Side-chain replacements in a nanobody directed at a Fusarium CFEM domain-containing protein

The target is an extracellular membrane protein containing a CFEM domain, from the Fusarium oxysporum species complex.

Target sequence: MQFLSLLVLLAPVASSCGDNTYRCKNPDKSTAEEQAVTTKICSSLGNGYCYCNHRAEWFCDTFGEDINKFKRSCEDQGENWYWVDC

Starting binder, a nanobody (VHH) of 123 residues: QVQLVESGGGLAKPGGSLRLSCVATGTLSSLNTMGWYRQAPGKDRELVAEISTSGDTNYADSVKGRFTISRDDAKNAVYLQMSDLKSEDTAVYYCNILDLYRPGGPRRVTEYWGQGTRVTVSS

A model of the two together, with the target as the first chain:
Amino acid sequence: MQFLSLLVLLAPVASSCGDNTYRCKNPDKSTAEEQAVTTKICSSLGNGYCYCNHRAEWFCDTFGEDINKFKRSCEDQGENWYWVDC
Amino acid sequence: QVQLVESGGGLAKPGGSLRLSCVATGTLSSLNTMGWYRQAPGKDRELVAEISTSGDTNYADSVKGRFTISRDDAKNAVYLQMSDLKSEDTAVYYCNILDLYRPGGPRRVTEYWGQGTRVTVSS
Repeated sequence: MQFLSLLVLLAPVASSCGDNTYRCKNPDKSTAEEQAVTTKICSSLGNGYCYCNHRAEWFCDTFGEDINKFKRSCEDQGENWYWVDC
Repeated sequence: QVQLVESGGGLAKPGGSLRLSCVATGTLSSLNTMGWYRQAPGKDRELVAEISTSGDTNYADSVKGRFTISRDDAKNAVYLQMSDLKSEDTAVYYCNILDLYRPGGPRRVTEYWGQGTRVTVSS
């Protein structure tokens, strides 16, 4: 019986993004650099990830006090860093 | 007040080409990301392509190799050259600018959207 193998293959890696999902951006950096910064901050907060179909990028799924912590951490990366929502 | 004016949409045949243009009126900062999004009937709006002030580009997988984004900072314009058009490219296309304004205080990001230009690809 192969149902367990199919269930493992069909398991979603992440959900689509809802409210309070954010990504770091910098108009002077590459998308890969933006993703690396977003991932570092999101992991440090212990938050999950979601794929934002709207912006075609991975976002950090934040809640509670982590919402403002994520936003501040994006800006603290340097002069031209900011954040966007999905 | 910045306003985005799109043009270049219309009817195309499969395999054809269109060039979309978007010009921002008013004053943008020197730091922004310009892009094109699209929304097909019954679907969510999705990124097609974006280009940052550094010239770095990002494309949706569905359009890579067929579409090319470019910008002209002297005109505050962003363009989308669409080639090898397919029926699934039918959508309303929206210009988008994420403008980063830094007046020596807290950062301000303003997101501007155009009104949309319709692209229809049909045989």

Residues are numbered sequentially along each chain, not by an antibody numbering scheme. Every structure and binding outcome described here comes from computation, and none from measurement.

The site consists largely of three target loops, Asn26 to Ser30, Asn53 to Arg55 and Gly78 to Trp81, with neighbouring strand and helix residues. The binder's CDR1 and CDR2 meet the first loop around target Pro27. CDR3 reaches across the third loop and target Lys25, Tyr82 and Val84, while framework residues lie against target His54, Arg55 and Ala56. Each trial makes one replacement in the binder and is compared with the running best, initially the starting design.

Trial 1. Arg107Tyr replaces a CDR3 arginine that packs against target Glu75 and hydrogen-bonds to the backbone of target Glu75, Gly78, Glu79 and Trp81. The variant is a far poorer predicted binder and is dropped. No reliable model of its complex emerges. Arginine can donate hydrogen bonds to several backbone carbonyls at once, and the single hydroxyl of tyrosine probably cannot take over that role.

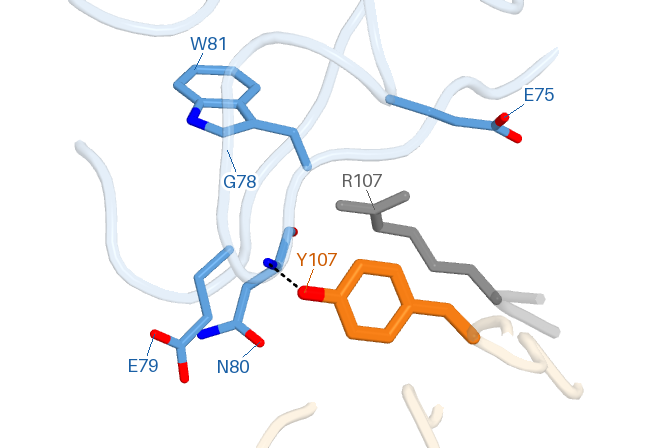
Arg107Tyr near target Glu75, Gly78, Glu79 and Trp81, with the old side chain in gray, the new one in orange and target residues in blue. Here and below, any dashes link polar atoms that lie close in one sampled model; a bond that most other predictions lack is treated as absent in the text.

Trial 2. Asn58Asp alters a CDR2 residue that hydrogen-bonds to target Glu57. The result is a much poorer predicted binder, and Asn58 stays. The binding mode becomes uncertain. Aspartate has nearly the shape of asparagine, but it lacks the amide donor and carries a negative charge, so a hydrogen bond to the glutamate is likely exchanged for repulsion.

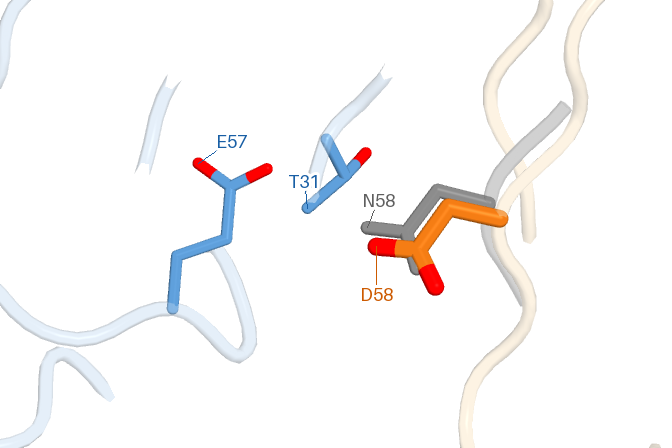
Asn58Asp with target Thr31 and Glu57.

Trial 3. Leu100Asn changes the CDR3 leucine that packs against target Pro27, Asn80 and Tyr82. This design is a far poorer predicted binder than the running best and is set aside. It cannot be placed on the target with confidence. The leucine spans two parts of the site, and a polar amide is presumably a poor partner for the proline and tyrosine rings on either side.

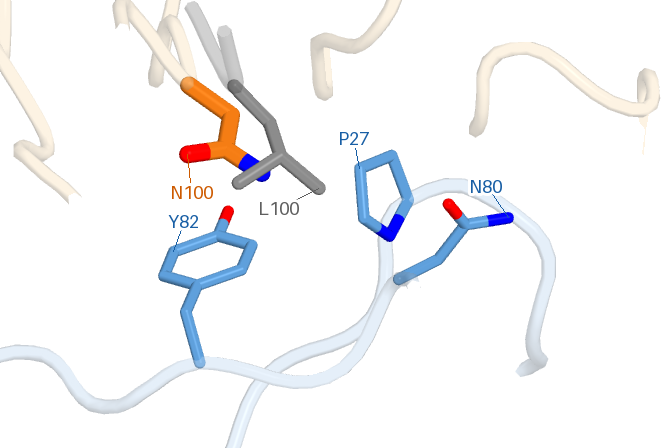
Leu100Asn among target Pro27, Asn80 and Tyr82.

Trial 4. Leu31Asp acts on CDR1, where the leucine rests against target Pro27 and Asn80. The replacement gives a much poorer predicted binder and is not kept. There is no dependable complex to inspect. Aspartate offers less nonpolar surface to the proline and would bring a negative charge near target Asp28, and either effect could contribute.

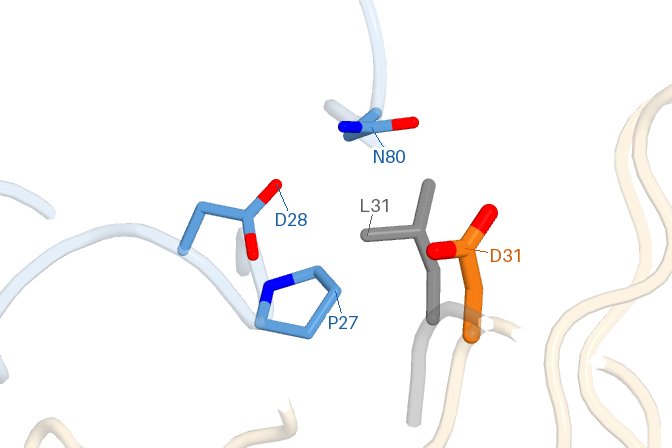
Leu31Asp beside target Pro27, Asp28 and Asn80.

Trial 5. Leu100Ile exchanges the leucine touching target Pro27, Asn80 and Tyr82 for its isomer. The variant is a far poorer predicted binder, so the starting design remains the running best. Its position on the target is unresolved. Isoleucine is as large and as hydrophobic as leucine but branches at the beta carbon, next to the backbone, which suggests that shape matters here as well as hydrophobicity.

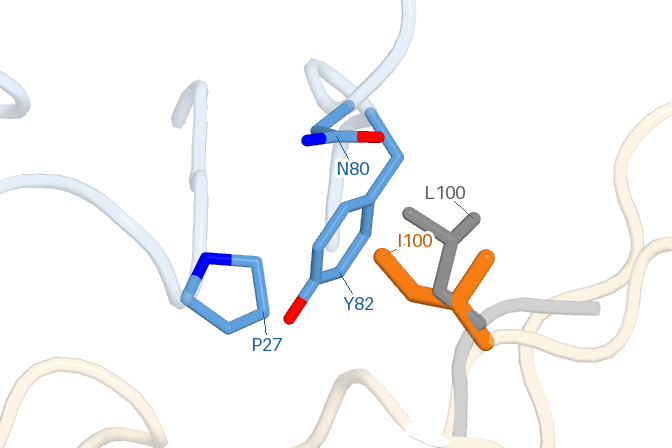
Leu100Ile with target Pro27, Asn80 and Tyr82.

Trial 6. Ser54Leu enlarges a CDR2 residue that packs against target Asp28 and shares a backbone-to-backbone hydrogen bond with target Pro27. A much poorer predicted binder results, and the serine is retained. The prediction settles on no trustworthy arrangement. Leucine's particular shape may fit badly against this loop, but the original contacts do not establish a cause.

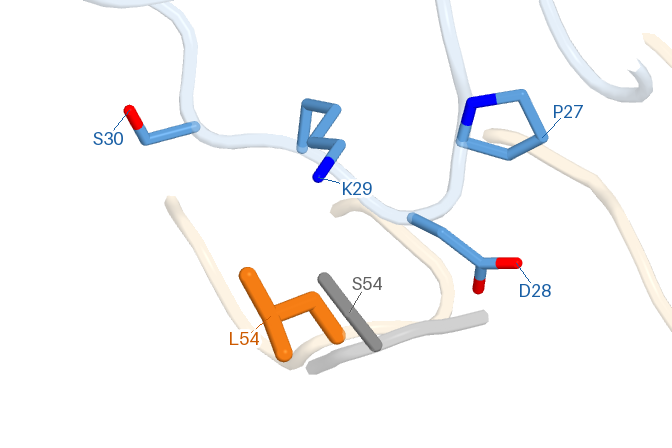
Ser54Leu alongside the target loop from Pro27 to Ser30.

Trial 7. Ser54Ile replaces the same serine, with its contacts to target Pro27 and Asp28. The design is a comparable predicted binder to the running best and does not displace it. Ile54 packs against target Asp28 and Lys29, but its backbone bond to Pro27 is gone. Binder Ser52 also loses its hydrogen bond to Pro27, and binder Leu31 its contact with target Asn80. The added packing may roughly offset these losses. Bulk alone therefore cannot account for the leucine result, and the contacts leave the difference between the isomers unexplained.

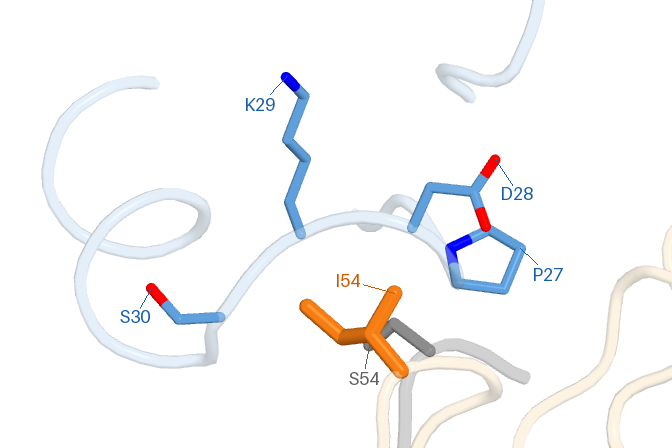
Ser54Ile with target Pro27, Asp28, Lys29 and Ser30.

Trial 8. Ser52Asn lengthens a CDR2 side chain that packs against target Pro27 and hydrogen-bonds to its backbone. The variant is a better predicted binder and becomes the running best. Asn52 keeps both contacts and adds a hydrogen bond to the backbone of target Lys29. Its neighbours adjust: binder Ser54 trades its backbone bond with Pro27 for bonds to the side chain and backbone of target Asp28, and binder Asp56 loses its bonds to target Thr31. The gain plausibly comes from an amide that can hold the target loop at two points.

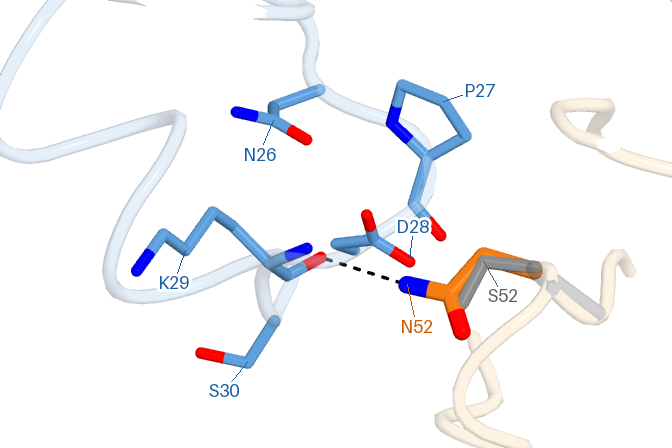
Ser52Asn against the target loop from Asn26 to Ser30.

Trial 9. Leu98Val, made in the design that now carries Asn52, shortens a CDR3 residue packed against target Lys25 and Val84. It is a far poorer predicted binder and is discarded. No well-defined complex is obtained. Valine is one carbon smaller and branches earlier, so it probably falls short of the target valine and the nonpolar stem of the lysine.

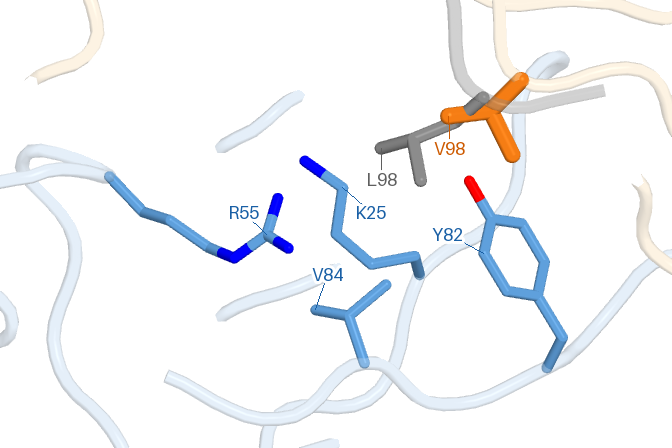
Leu98Val near target Lys25, Arg55, Tyr82 and Val84.

Trial 10. Leu100Ile is tried again, now alongside Asn52, at the leucine that still contacts target Pro27, Asn80 and Tyr82. Once more the product is a much poorer predicted binder, and Leu100 stays. The model again fails to locate the binder reliably. The same result in two backgrounds strengthens the inference that beta branching is unsuited to this position.

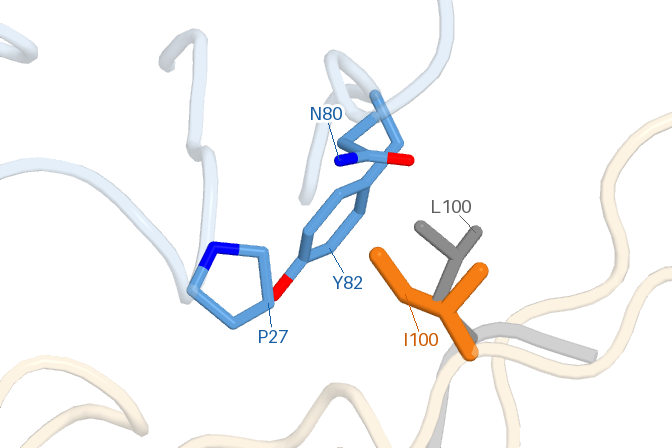
Leu100Ile in the Asn52 background, with target Pro27, Asn80 and Tyr82.

Trial 11. Thr57Ile changes a CDR2 residue that has no persistent contact with the target. The variant is neither a better nor a poorer predicted binder, and it is not carried forward. Ile57 likewise makes no lasting contact, which probably explains the neutral outcome. Binder Ser54 and Asp56 return to their original hydrogen bonds with target Pro27 and Thr31, and Ser54 releases those to target Asp28. The two bonding patterns thus appear to be of similar value.

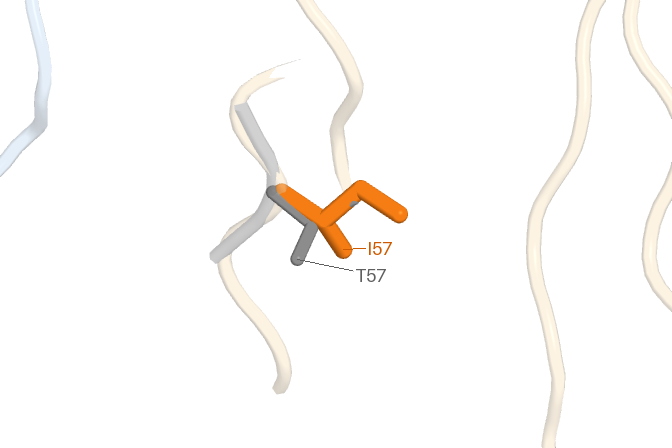
Thr57Ile, with no target residue close enough to be drawn.

Trial 12. Leu100Met puts an unbranched, flexible side chain in place of the leucine lying against target Pro27, Asn80 and Tyr82. This is a poorer predicted binder, though by less than the asparagine and isoleucine variants, and the running best is unchanged. Met100 touches the same three residues, while binder Ser54 loses its bond to the backbone of target Asp28. Methionine may adapt to the space yet fill it less snugly than leucine, or pay more to be held still.

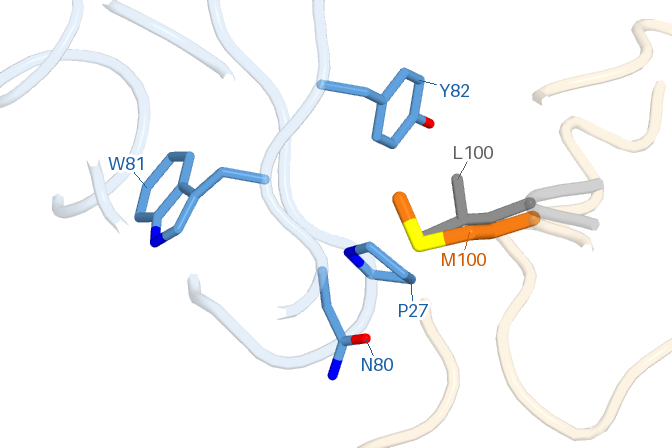
Leu100Met with target Pro27, Asn80, Trp81 and Tyr82.

Trial 13. Asp56Lys reverses the charge of a CDR2 residue whose only contact in the running best is packing against target Ser30. The outcome is a far poorer predicted binder, and the replacement is rejected. The modelled complex is too uncertain to interpret. Although the target has acidic residues nearby, so is its Lys29, and repulsion between the two lysines is one possible cause.

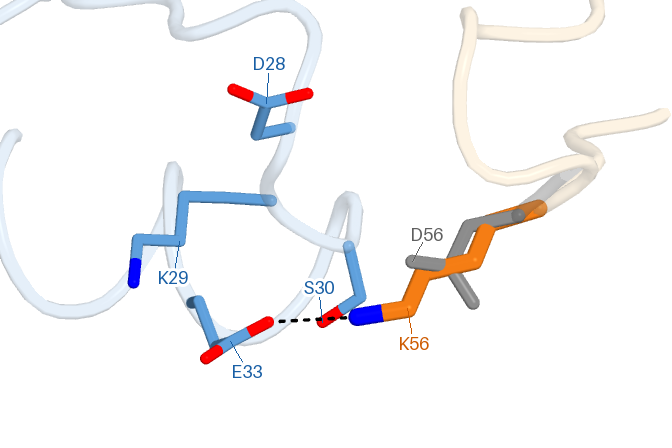
Asp56Lys near target Asp28, Lys29, Ser30 and Glu33.

Trial 14. Leu31Val trims the CDR1 leucine that packs against target Pro27 and Asn80. The design is a much poorer predicted binder, so the leucine remains. No credible binding geometry is found. Valine is nonpolar and uncharged, so taken with the aspartate result it suggests that short side chains lack the reach this position needs.

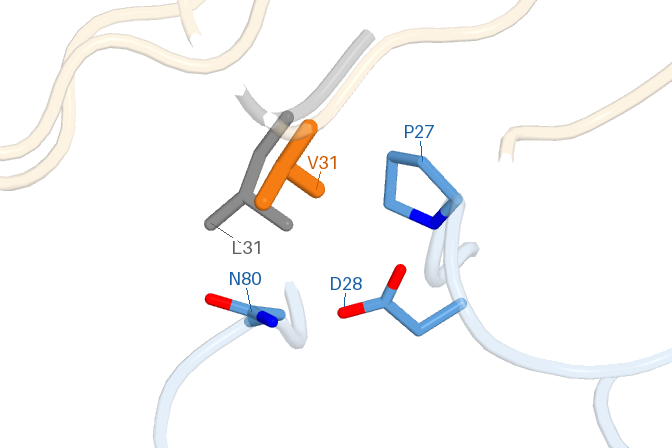
Leu31Val beside target Pro27, Asp28 and Asn80.

Trial 15. Asp56Phe substitutes an aromatic ring for the aspartate that touches target Ser30. The variant is a far better predicted binder and takes over as the running best. Phe56 packs against target Asp28, Lys29 and Ser30. Elsewhere, binder Arg107 gains packing against target Glu79, and binder Ser54 loses its bond to the Asp28 backbone. A flat, neutral ring can cover the backbone and side-chain carbons of even a polar loop, and this wider contact is the likely source of the gain. Removing a negative charge near Asp28 may also help, although the lysine variant shows that this alone is not enough.

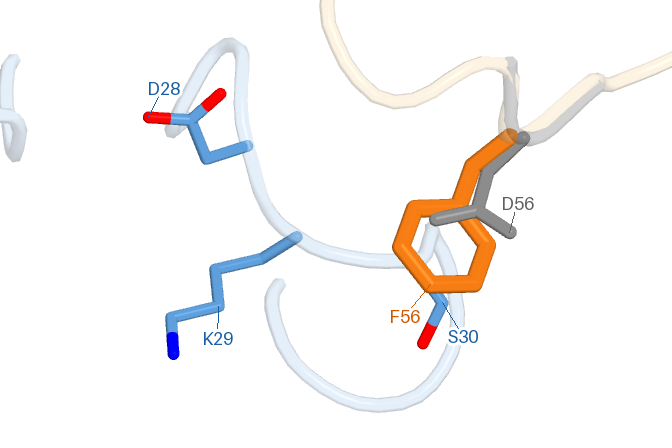
Asp56Phe with target Asp28, Lys29 and Ser30.

Trial 16. Asn58Thr, made in the design carrying Asn52 + Phe56, replaces the asparagine hydrogen-bonded to target Glu57. It yields a far poorer predicted binder and is not adopted. Thr58 bonds to target Thr31 instead, and the negative charge of binder Glu50 now lies close to Glu57. The shorter side chain apparently leaves the target glutamate without its partner and facing a like charge, a cost that the new bond does not repay.

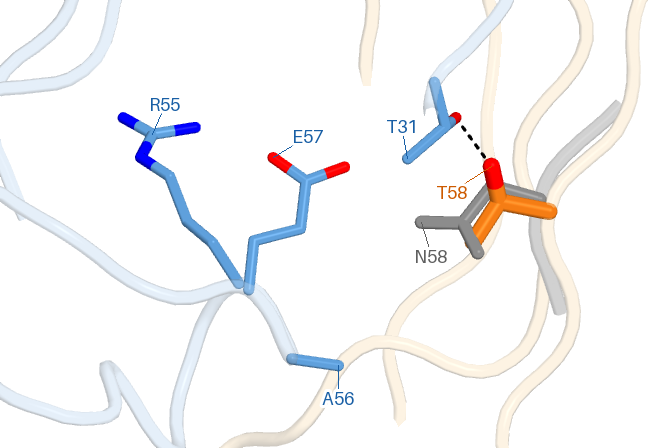
Asn58Thr near target Thr31, Arg55, Ala56 and Glu57.

Trial 17. Asn58Val places a nonpolar side chain at the same contact with target Glu57. This too is a much poorer predicted binder, and Asn58 is kept. Val58 packs against target Thr31, binder Glu50 again sits near Glu57, and binder Ser54 regains its bond to the backbone of target Asp28. Aspartate, threonine and valine all lack asparagine's amide, which points to the hydrogen bond with Glu57 as the feature that matters.

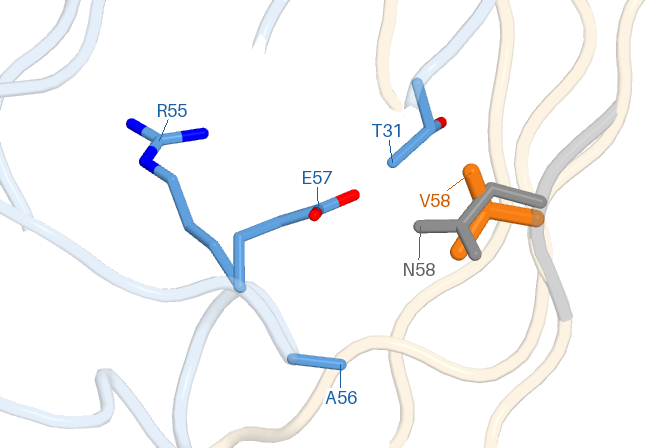
Asn58Val with target Thr31, Arg55, Ala56 and Glu57.

Trial 18. Leu31Lys introduces a long, positively charged side chain in CDR1, where the leucine of the running best touches only target Pro27. The variant is a better predicted binder and becomes the running best. Lys31 packs against target Pro27, Asp28 and Asn80 and forms a salt bridge with Asp28. Binder Thr53 gains a hydrogen bond to the Pro27 backbone, while binder Arg107 loses its packing against target Glu79. The lysine's carbon chain probably preserves the leucine's packing while its tip reaches the aspartate, a combination that neither aspartate nor valine can offer.

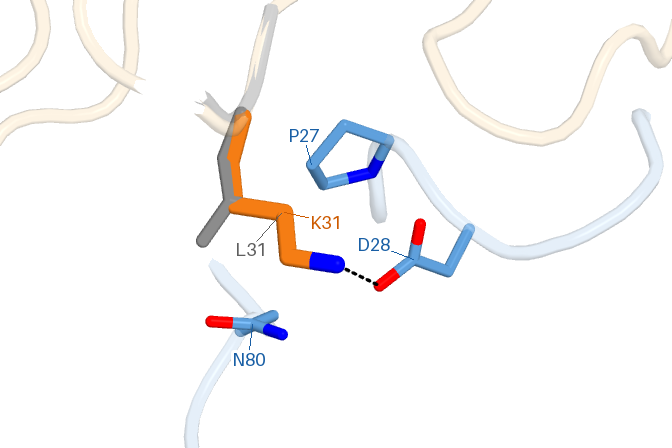
Leu31Lys with target Pro27, Asp28 and Asn80.

The best design overall is Leu31Lys + Ser52Asn + Asp56Phe. It is a far better predicted binder than the starting design, and its interface is modelled with confidence.

Final sequence: QVQLVESGGGLAKPGGSLRLSCVATGTLSSKNTMGWYRQAPGKDRELVAEINTSGFTNYADSVKGRFTISRDDAKNAVYLQMSDLKSEDTAVYYCNILDLYRPGGPRRVTEYWGQGTRVTVSS

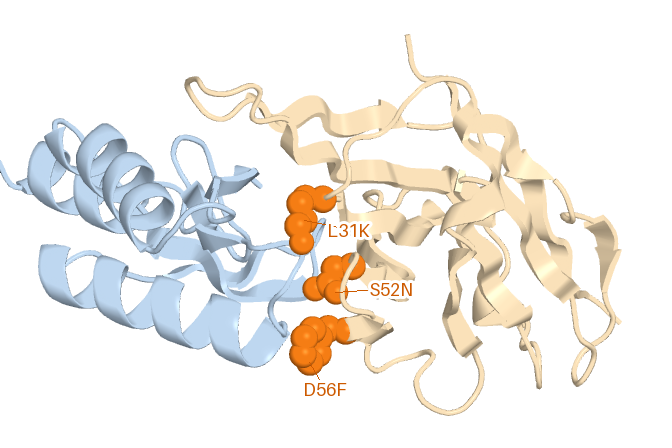
The whole final complex, with the target in pale blue, the binder in pale orange and the side chains that differ from the start as orange spheres.

The predictions favor a binder that closely surrounds the target loop from Pro27 to Ser30, where all three retained replacements act. Binder position 31 suits a long, positive side chain that packs against target Pro27 and pairs with Asp28. Position 52 suits an amide that bonds to the loop backbone, and position 56 an aromatic ring that lies over the loop. They also favor keeping binder Asn58 as a donor to target Glu57, Arg107 against the backbone around target Gly78, Leu98 against target Lys25 and Val84, and Leu100 between target Pro27 and Tyr82. The framework contacts with target His54 and Arg55 persist in the final model, as do the salt bridges from binder Glu50, Arg102 and Glu111 to target Lys25, Glu79 and Arg55 respectively, but no trial tests them.

The predictions disfavor short side chains at binder positions 31 and 98, loss of the amide at 58, tyrosine at 107, leucine at 54, and charges placed near like charges on the target, as with aspartate at 31 or 58 and possibly lysine at 56. Isoleucine at 54 or 57 brings no predicted benefit. At position 100 even close relatives of leucine give poorer predicted binders, so the modelled site appears to call for a specific shape as well as a nonpolar surface.